The binder covered a surface of a cyanobacterial protein-tyrosine-phosphatase where loops bearing serine, threonine and tyrosine met helices with exposed aromatic, aliphatic and acidic side chains.

Target sequence: MVYRLLFVCLGNICRSPAAENIMNHLIKEANLEEQIICDSAGTSSYHIGAAPDRRMKSAALSRGIEFRGRARQFDWFDFKQFDLILAMDQENYQNILVLDSQGVYKNKVRLICEFMTQHHEKQILDPYYGGRAGFDKVIDLLLDACGGLLEEIRQNHLYF

Starting minibinder, 87 residues: DDVYARIRAQRGIDVRELPPREQRLFILIVRLQMIFERALHETIEEMRAAGDDDPADEHPAERLFARAHMRAQAELVDTFNRLFPNQ

A model of the two together, with the target as the first chain:
Amino acid sequence: MVYRLLFVCLGNICRSPAAENIMNHLIKEANLEEQIICDSAGTSSYHIGAAPDRRMKSAALSRGIEFRGRARQFDWFDFKQFDLILAMDQENYQNILVLDSQGVYKNKVRLICEFMTQHHEKQILDPYYGGRAGFDKVIDLLLDACGGLLEEIRQNHLYF
Amino acid sequence: DDVYARIRAQRGIDVRELPPREQRLFILIVRLQMIFERALHETIEEMRAAGDDDPADEHPAERLFARAHMRAQAELVDTFNRLFPNQ
């Protein structure tokens, strides 16, 4: 069985592509590519089809992390396709729950900061209008959170 | 009933002459604008009632439309399921 993750932010050009590609990097290092698949999406339609933000790509590349994909919008069918949906901030979280009008998928939706073990931030804030330090901060938080997420999945959702 | 009269007045098409599945699809298409307009209005009223008119908001239009779109898609899915039940 394959465990399926979806990372969600507003535009799907900064935070959620970073989370996806960081998680793919960690999955590859753990030799879990056949057990865990991840993707990303945005709650907004403004950037559909766009490549990831060049500044975010640069910050990730400086850490040896490849960046791929194109922006897409989160939709209803994602609830059925993914086992866990990870929101970057509270606004992303609320927008996902608004789409789930009957509340049947609420247990699939979590804030990614819940999985951090080395940081205390409750949200990964949008770096779009910040300088390079904002993009580097996002990478640091996501490395922590995705590391904790991978460990949770290995312990609780994979069979050996 | 009212939806058939509205379609005929706006589009010049008598939807009742279409096969039943096409009738339901046409009704859904005509309702798309109303679904989005309601969702947008409800989102604006929600923000006003909560006092969310924060001038420090960095993405006011994008956040409004993102929330409204999620609300509209939820109503669209519900409407589709009523018009095209899985039985």

All structures and binding outcomes were computed predictions, with no affinity measurement behind them. Each trial mutated the best design so far, the parent sequence, and was compared with it.

## Trial 1: V77T

V77T, in binder helix 3, appeared to impair predicted binding. It exchanged a methyl group for a hydroxyl, but neither design could be placed reliably on the target, so contacts offered no explanation.

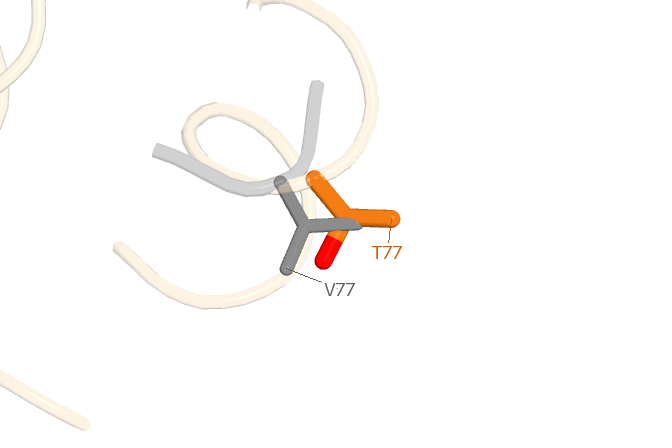
V77T, with the old binder overlaid on the new pose, the old side chain gray and the new orange; target residues, blue in close-ups, are too distant to appear. The close-ups each come from a single predicted structure, whose polar contacts are dashed; some don't hold up in repeat predictions, and the text doesn't count them.

## Trial 2: E58S/A61E/R63K/Q73G

E58S/A61E/R63K/Q73G left the modelled hold on the target looser than that of the parent sequence. The binding position remained uncertain, and none of these helix 3 mutations could be blamed individually.

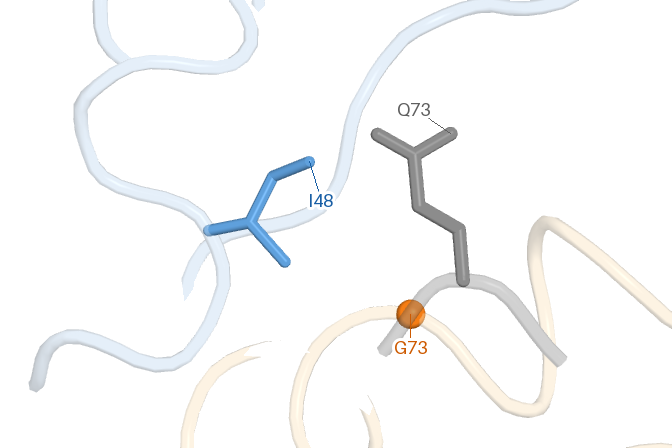
Binder Q73G and target I48, with the old binder overlaid on the new pose.

## Trial 3: A61V

In mutant A61V, predicted binding was roughly preserved. The larger, branched side chain on helix 3 did not produce a dependable pose, and the starting design remained the parent sequence.

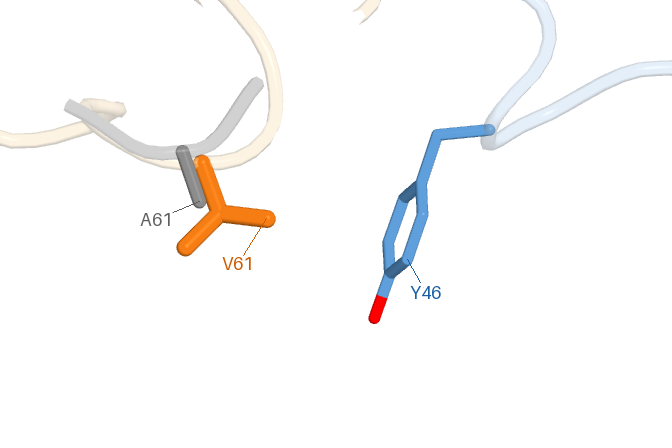
Binder A61V with target Y46.

## Trial 4: N81M

With N81M in place, the binder was predicted to outperform the parent sequence. A defined pose emerged, in which M81, late in helix 3, lay against target W76. Flexible, nonpolar methionine plausibly suited the indole ring better than a short polar amide did. The mutation was carried forward.

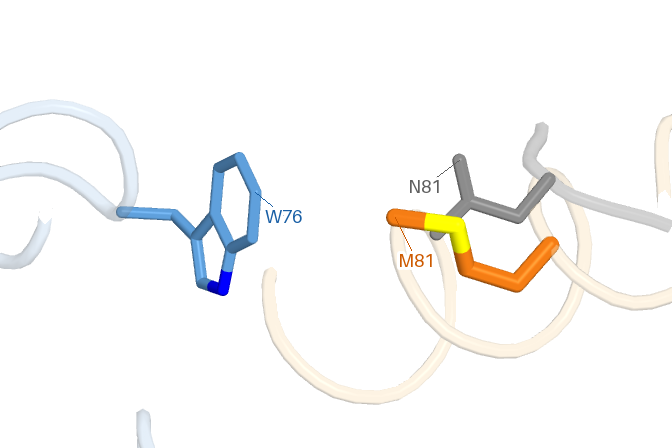
Binder N81M with target W76.

## Trial 5: E58F

Per the model, E58F probably raised affinity by a large margin. Binder E58, in helix 3, had touched target Y129 and hydrogen-bonded to it through the backbone, whereas F58 made no lasting contact. Binder Q10 and R11 came against target R72, despite the like charges of the arginines, while binder H59, F65 and Q73 lost packing with target Y128, Y46 and W76, respectively. This suggested a shifted pose but did not explain so large a gain. E58F was kept.

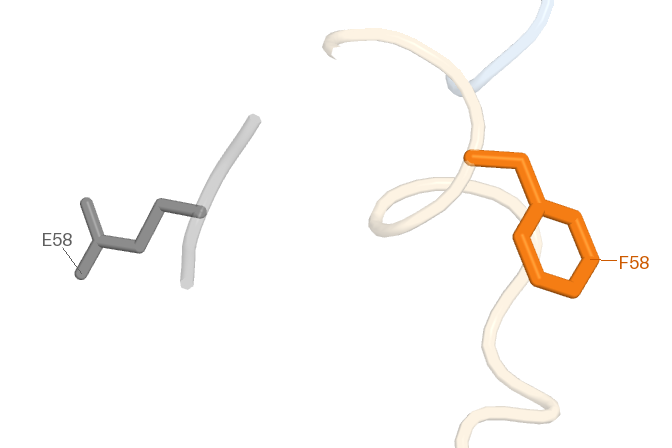
Binder E58F, with the old binder overlaid on the new pose and no target residue near enough to draw.

## Trial 6: F26R/E37Q/E42R/P60E

F26R/E37Q/E42R/P60E appeared to improve predicted binding. In helix 2, Q37 retained the packing of E37 against target S45 and added a hydrogen bond to its backbone, perhaps because an amide can donate where a carboxylate cannot. Binder R26 met target F77, as F26 had, and positions 42 and 60 had no persistent contact before or after.

Elsewhere, binder Q10 gained packing with target I48 and a hydrogen bond to the backbone of target Q73. Binder P55 replaced A56 against target Y129, and binder R11 stopped packing with target R72. No single mutation could be credited, and all four were carried forward.

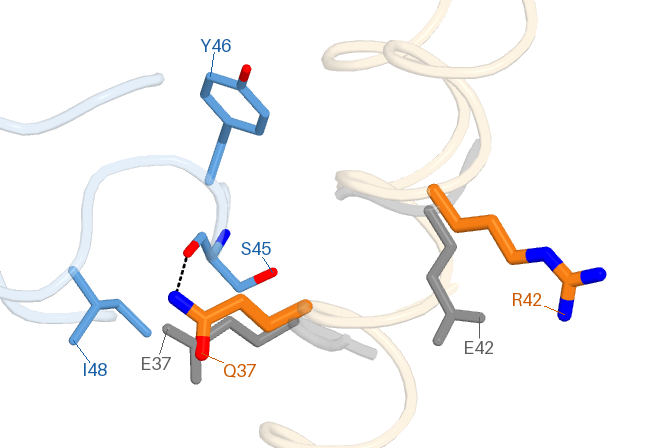
Binder E37Q/E42R with target S45, Y46 and I48.

## Trial 7: D78F

D78F left the computed hold on the target about as it was. This helix 3 position traded a hydrogen bond to target S101 for packing against target Q102, possibly an even exchange. The mutation was not kept.

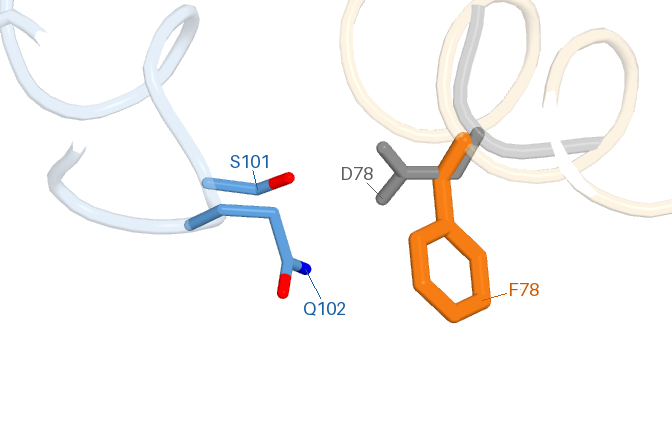
Binder D78F with target S101 and Q102.

## Trial 8: E22K

In mutant E22K, predicted binding was diminished. Both side chains reached target F77 from helix 2, but lysine put a positive charge near target K80, where glutamate may have been favorable. Binder Q10 also lost target I48, R72 and Q73. New contacts, including a salt bridge from binder R11 to target D39, apparently did not compensate, and E22K was discarded.

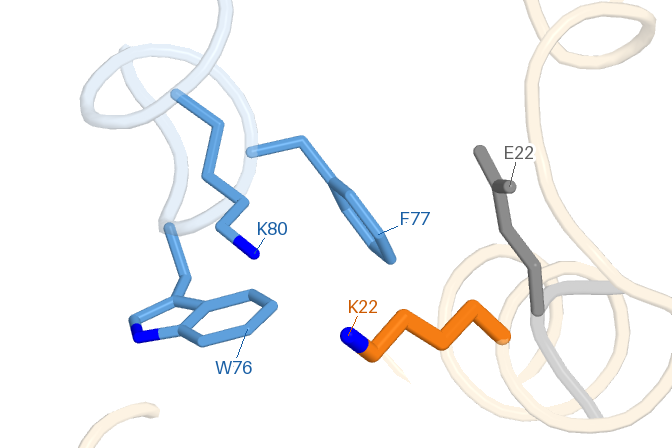
Binder E22K with target W76, F77 and K80.

## Trial 9: Q33R/L40F/I44M/V77I

With Q33R/L40F/I44M/V77I in place, the binder was predicted to underperform the parent sequence. In helix 2, R33 kept the contacts of Q33 with target I48 and Q73 and added a salt bridge to target D75. Binder positions 40 and 44 still met target Y46, and position 77 still met target W76. Binder M70 gained contact with target Q73, but binder Q10 lost target I48, R72 and Q73, which may have outweighed the gains. The individual effects were unresolved, and the set was dropped.

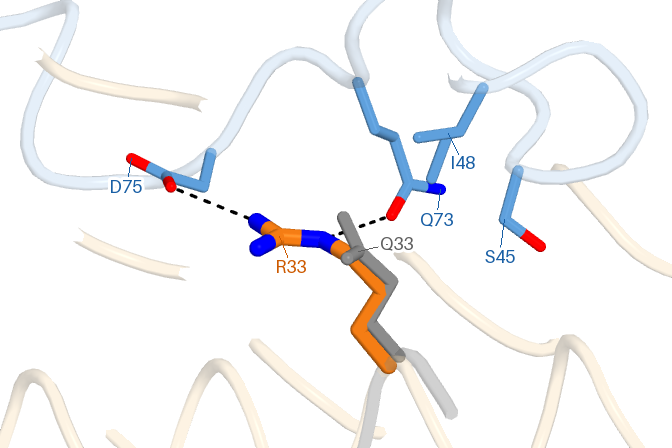
Binder Q33R with target S45, I48, Q73 and D75.

## Trial 10: A74I

According to the model, A74I probably did not alter affinity. Alanine in helix 3 already touched target L99, and isoleucine also reached target S101, a polar residue likely to reward extra hydrocarbon little. The parent sequence stood.

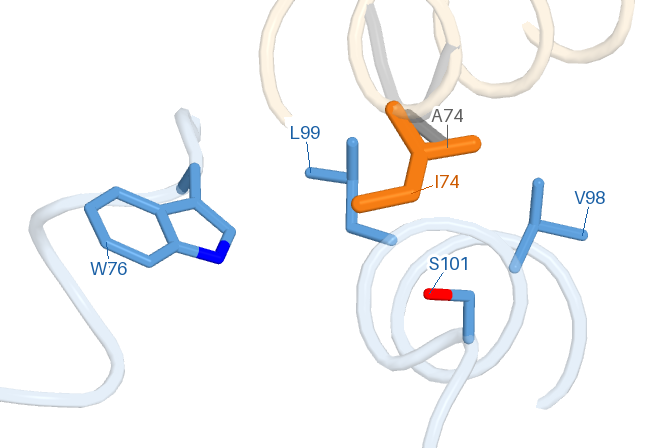
Binder A74I with target W76, V98, L99 and S101.

## Trial 11: P55I

P55I appeared to have no effect on predicted binding. Early in helix 3, isoleucine retained proline's packing against target Y129, added a backbone hydrogen bond to it and reached target Y128. Binder H59 also hydrogen-bonded to target Y129, while binder Q33 lost packing with target Q73. The mutation was not adopted.

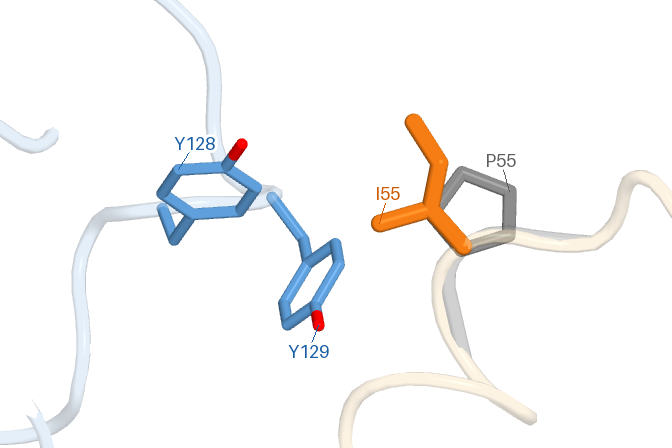
Binder P55I with target Y128 and Y129.

## Trial 12: P55E

P55E left the modelled hold essentially unchanged. Glutamate likewise rested against target Y129 and added a backbone hydrogen bond, and binder H59 gained contact with target L10. Three dissimilar residues performed alike, suggesting that side-chain identity mattered little here. Proline was retained.

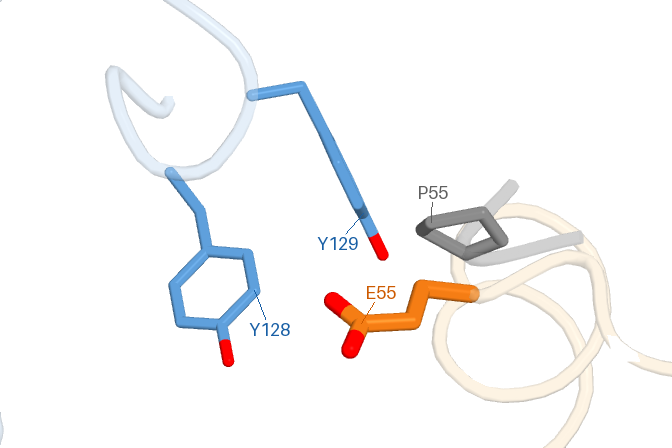
Binder P55E with target Y128 and Y129.

## Trial 13: Q37L/I44F/E62P/A74L

In mutant Q37L/I44F/E62P/A74L, predicted binding was sharply diminished, and the binder could no longer be placed reliably. Previously, binder Q37 had hydrogen-bonded to the backbone of target S45, while binder E62 had hydrogen-bonded to target S44 and lain against target L10 and Y46. Binder I44 and A74 had met target Y46 and L99, respectively. Leucine and proline could not supply those side-chain hydrogen bonds, and proline may have distorted helix 3, but no cause was isolated. The set was rejected.

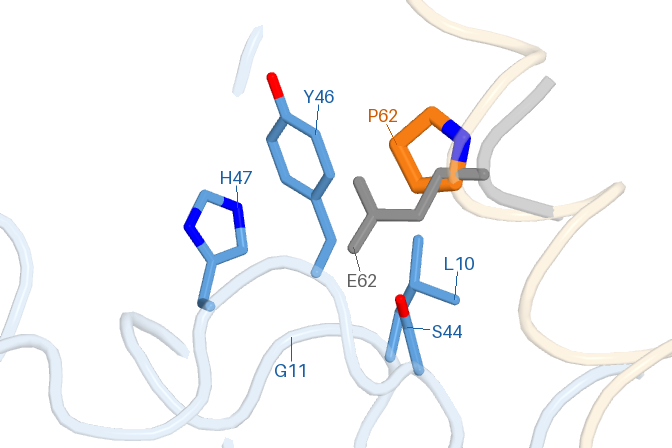
Binder E62P with target L10, G11, S44, Y46 and H47.

## Trial 14: A66Q

With A66Q in place, the binder matched the parent sequence in predicted binding. Alanine in helix 3 had touched target T43 and S44. Glutamine additionally reached target L10 and N95 and hydrogen-bonded to target T43 and E91. The cost of ordering a longer side chain may have offset these gains, and it was not kept.

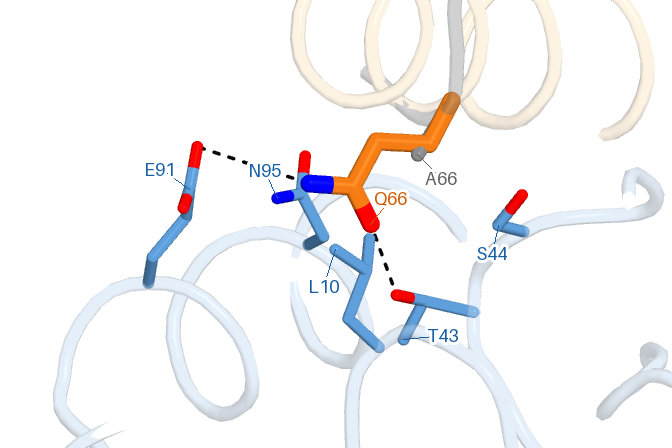
Binder A66Q with target L10, T43, S44, E91 and N95.

## Trial 15: E22L

Per the model, E22L probably lowered affinity. Leucine preserved the contact with target F77, but binder Q10 again lost target I48, R72 and Q73, while binder R11 engaged target D39 and the backbones of target S40 and R70. Because leucine is neutral, repulsion could not explain both results at position 22; losing glutamate was the likelier common cause. E22 was retained.

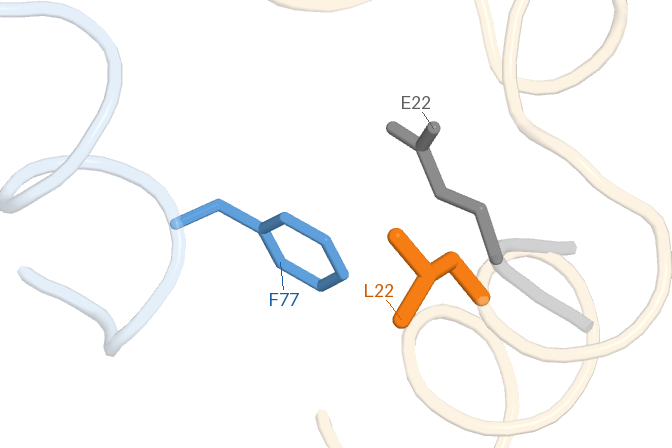
Binder E22L with target F77.

## Trial 16: R48H

R48H appeared to make no difference to predicted binding. Arginine, late in helix 2, had only grazed target Y46, and histidine made no stable contact, so there was presumably little to lose. Binder A56 gained a backbone hydrogen bond to target Y129. The parent sequence was unchanged.

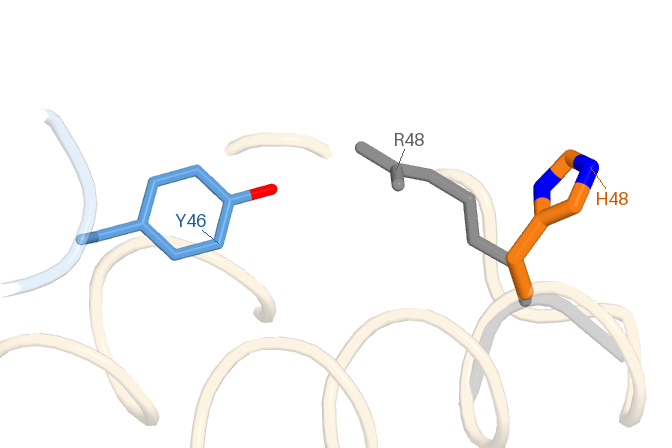
Binder R48H with target Y46.

## Trial 17: A66L

A66L left the predicted hold about level with that of the parent sequence. Leucine kept alanine's contacts with target T43 and S44 and added target N95. However, binder M70 lost target N95, and binder H59 lost its hydrogen bond to target D126. As with glutamine, extra bulk seemed tolerated without benefit, and alanine stayed.

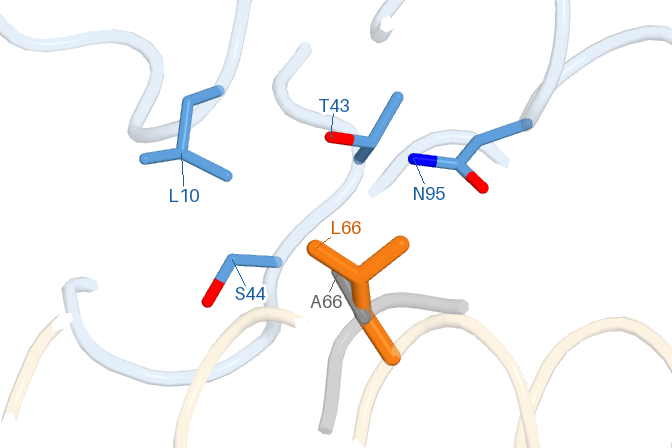
Binder A66L with target L10, T43, S44 and N95.

## Final design and interface preferences

The best design, reached in trial 6, carried F26R/E37Q/E42R/E58F/P60E/N81M. It had a confidently modelled interface and was predicted to bind far better than the starting design.

Final sequence: DDVYARIRAQRGIDVRELPPREQRLRILIVRLQMIFQRALHRTIEEMRAAGDDDPADFHEAERLFARAHMRAQAELVDTFMRLFPNQ

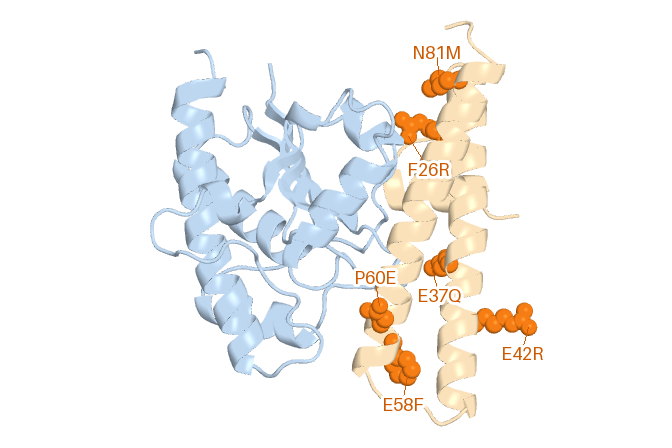
The final complex, with the target pale blue, the binder pale orange and side chains differing from the start as orange spheres.

The predictions favored nonpolar side chains against the target's exposed rings: binder M81, V77 and L25 on target W76, binder L25 and I29 on target F77, and binder L40 and I44 on target Y46. Binder M70 and A74 covered target L99. Single mutations supported methionine at 81 and phenylalanine at 58, although the latter seemed to act indirectly.

Around these patches, the favored design used polar side chains. Binder Q10, Q33 and H69 hydrogen-bonded to target Q73, and binder Q37 and E62 to target S45 and S44. Salt bridges joined binder R11 to target D75 and D78, and binder R63 to target E91.

The predictions disfavored replacing binder E22 with lysine or leucine, mutations that displaced binder Q10, and the combination that removed the polar groups at 37 and 62 while placing proline within helix 3. Extra contacts at binder positions 55, 66 and 74 brought no predicted gain.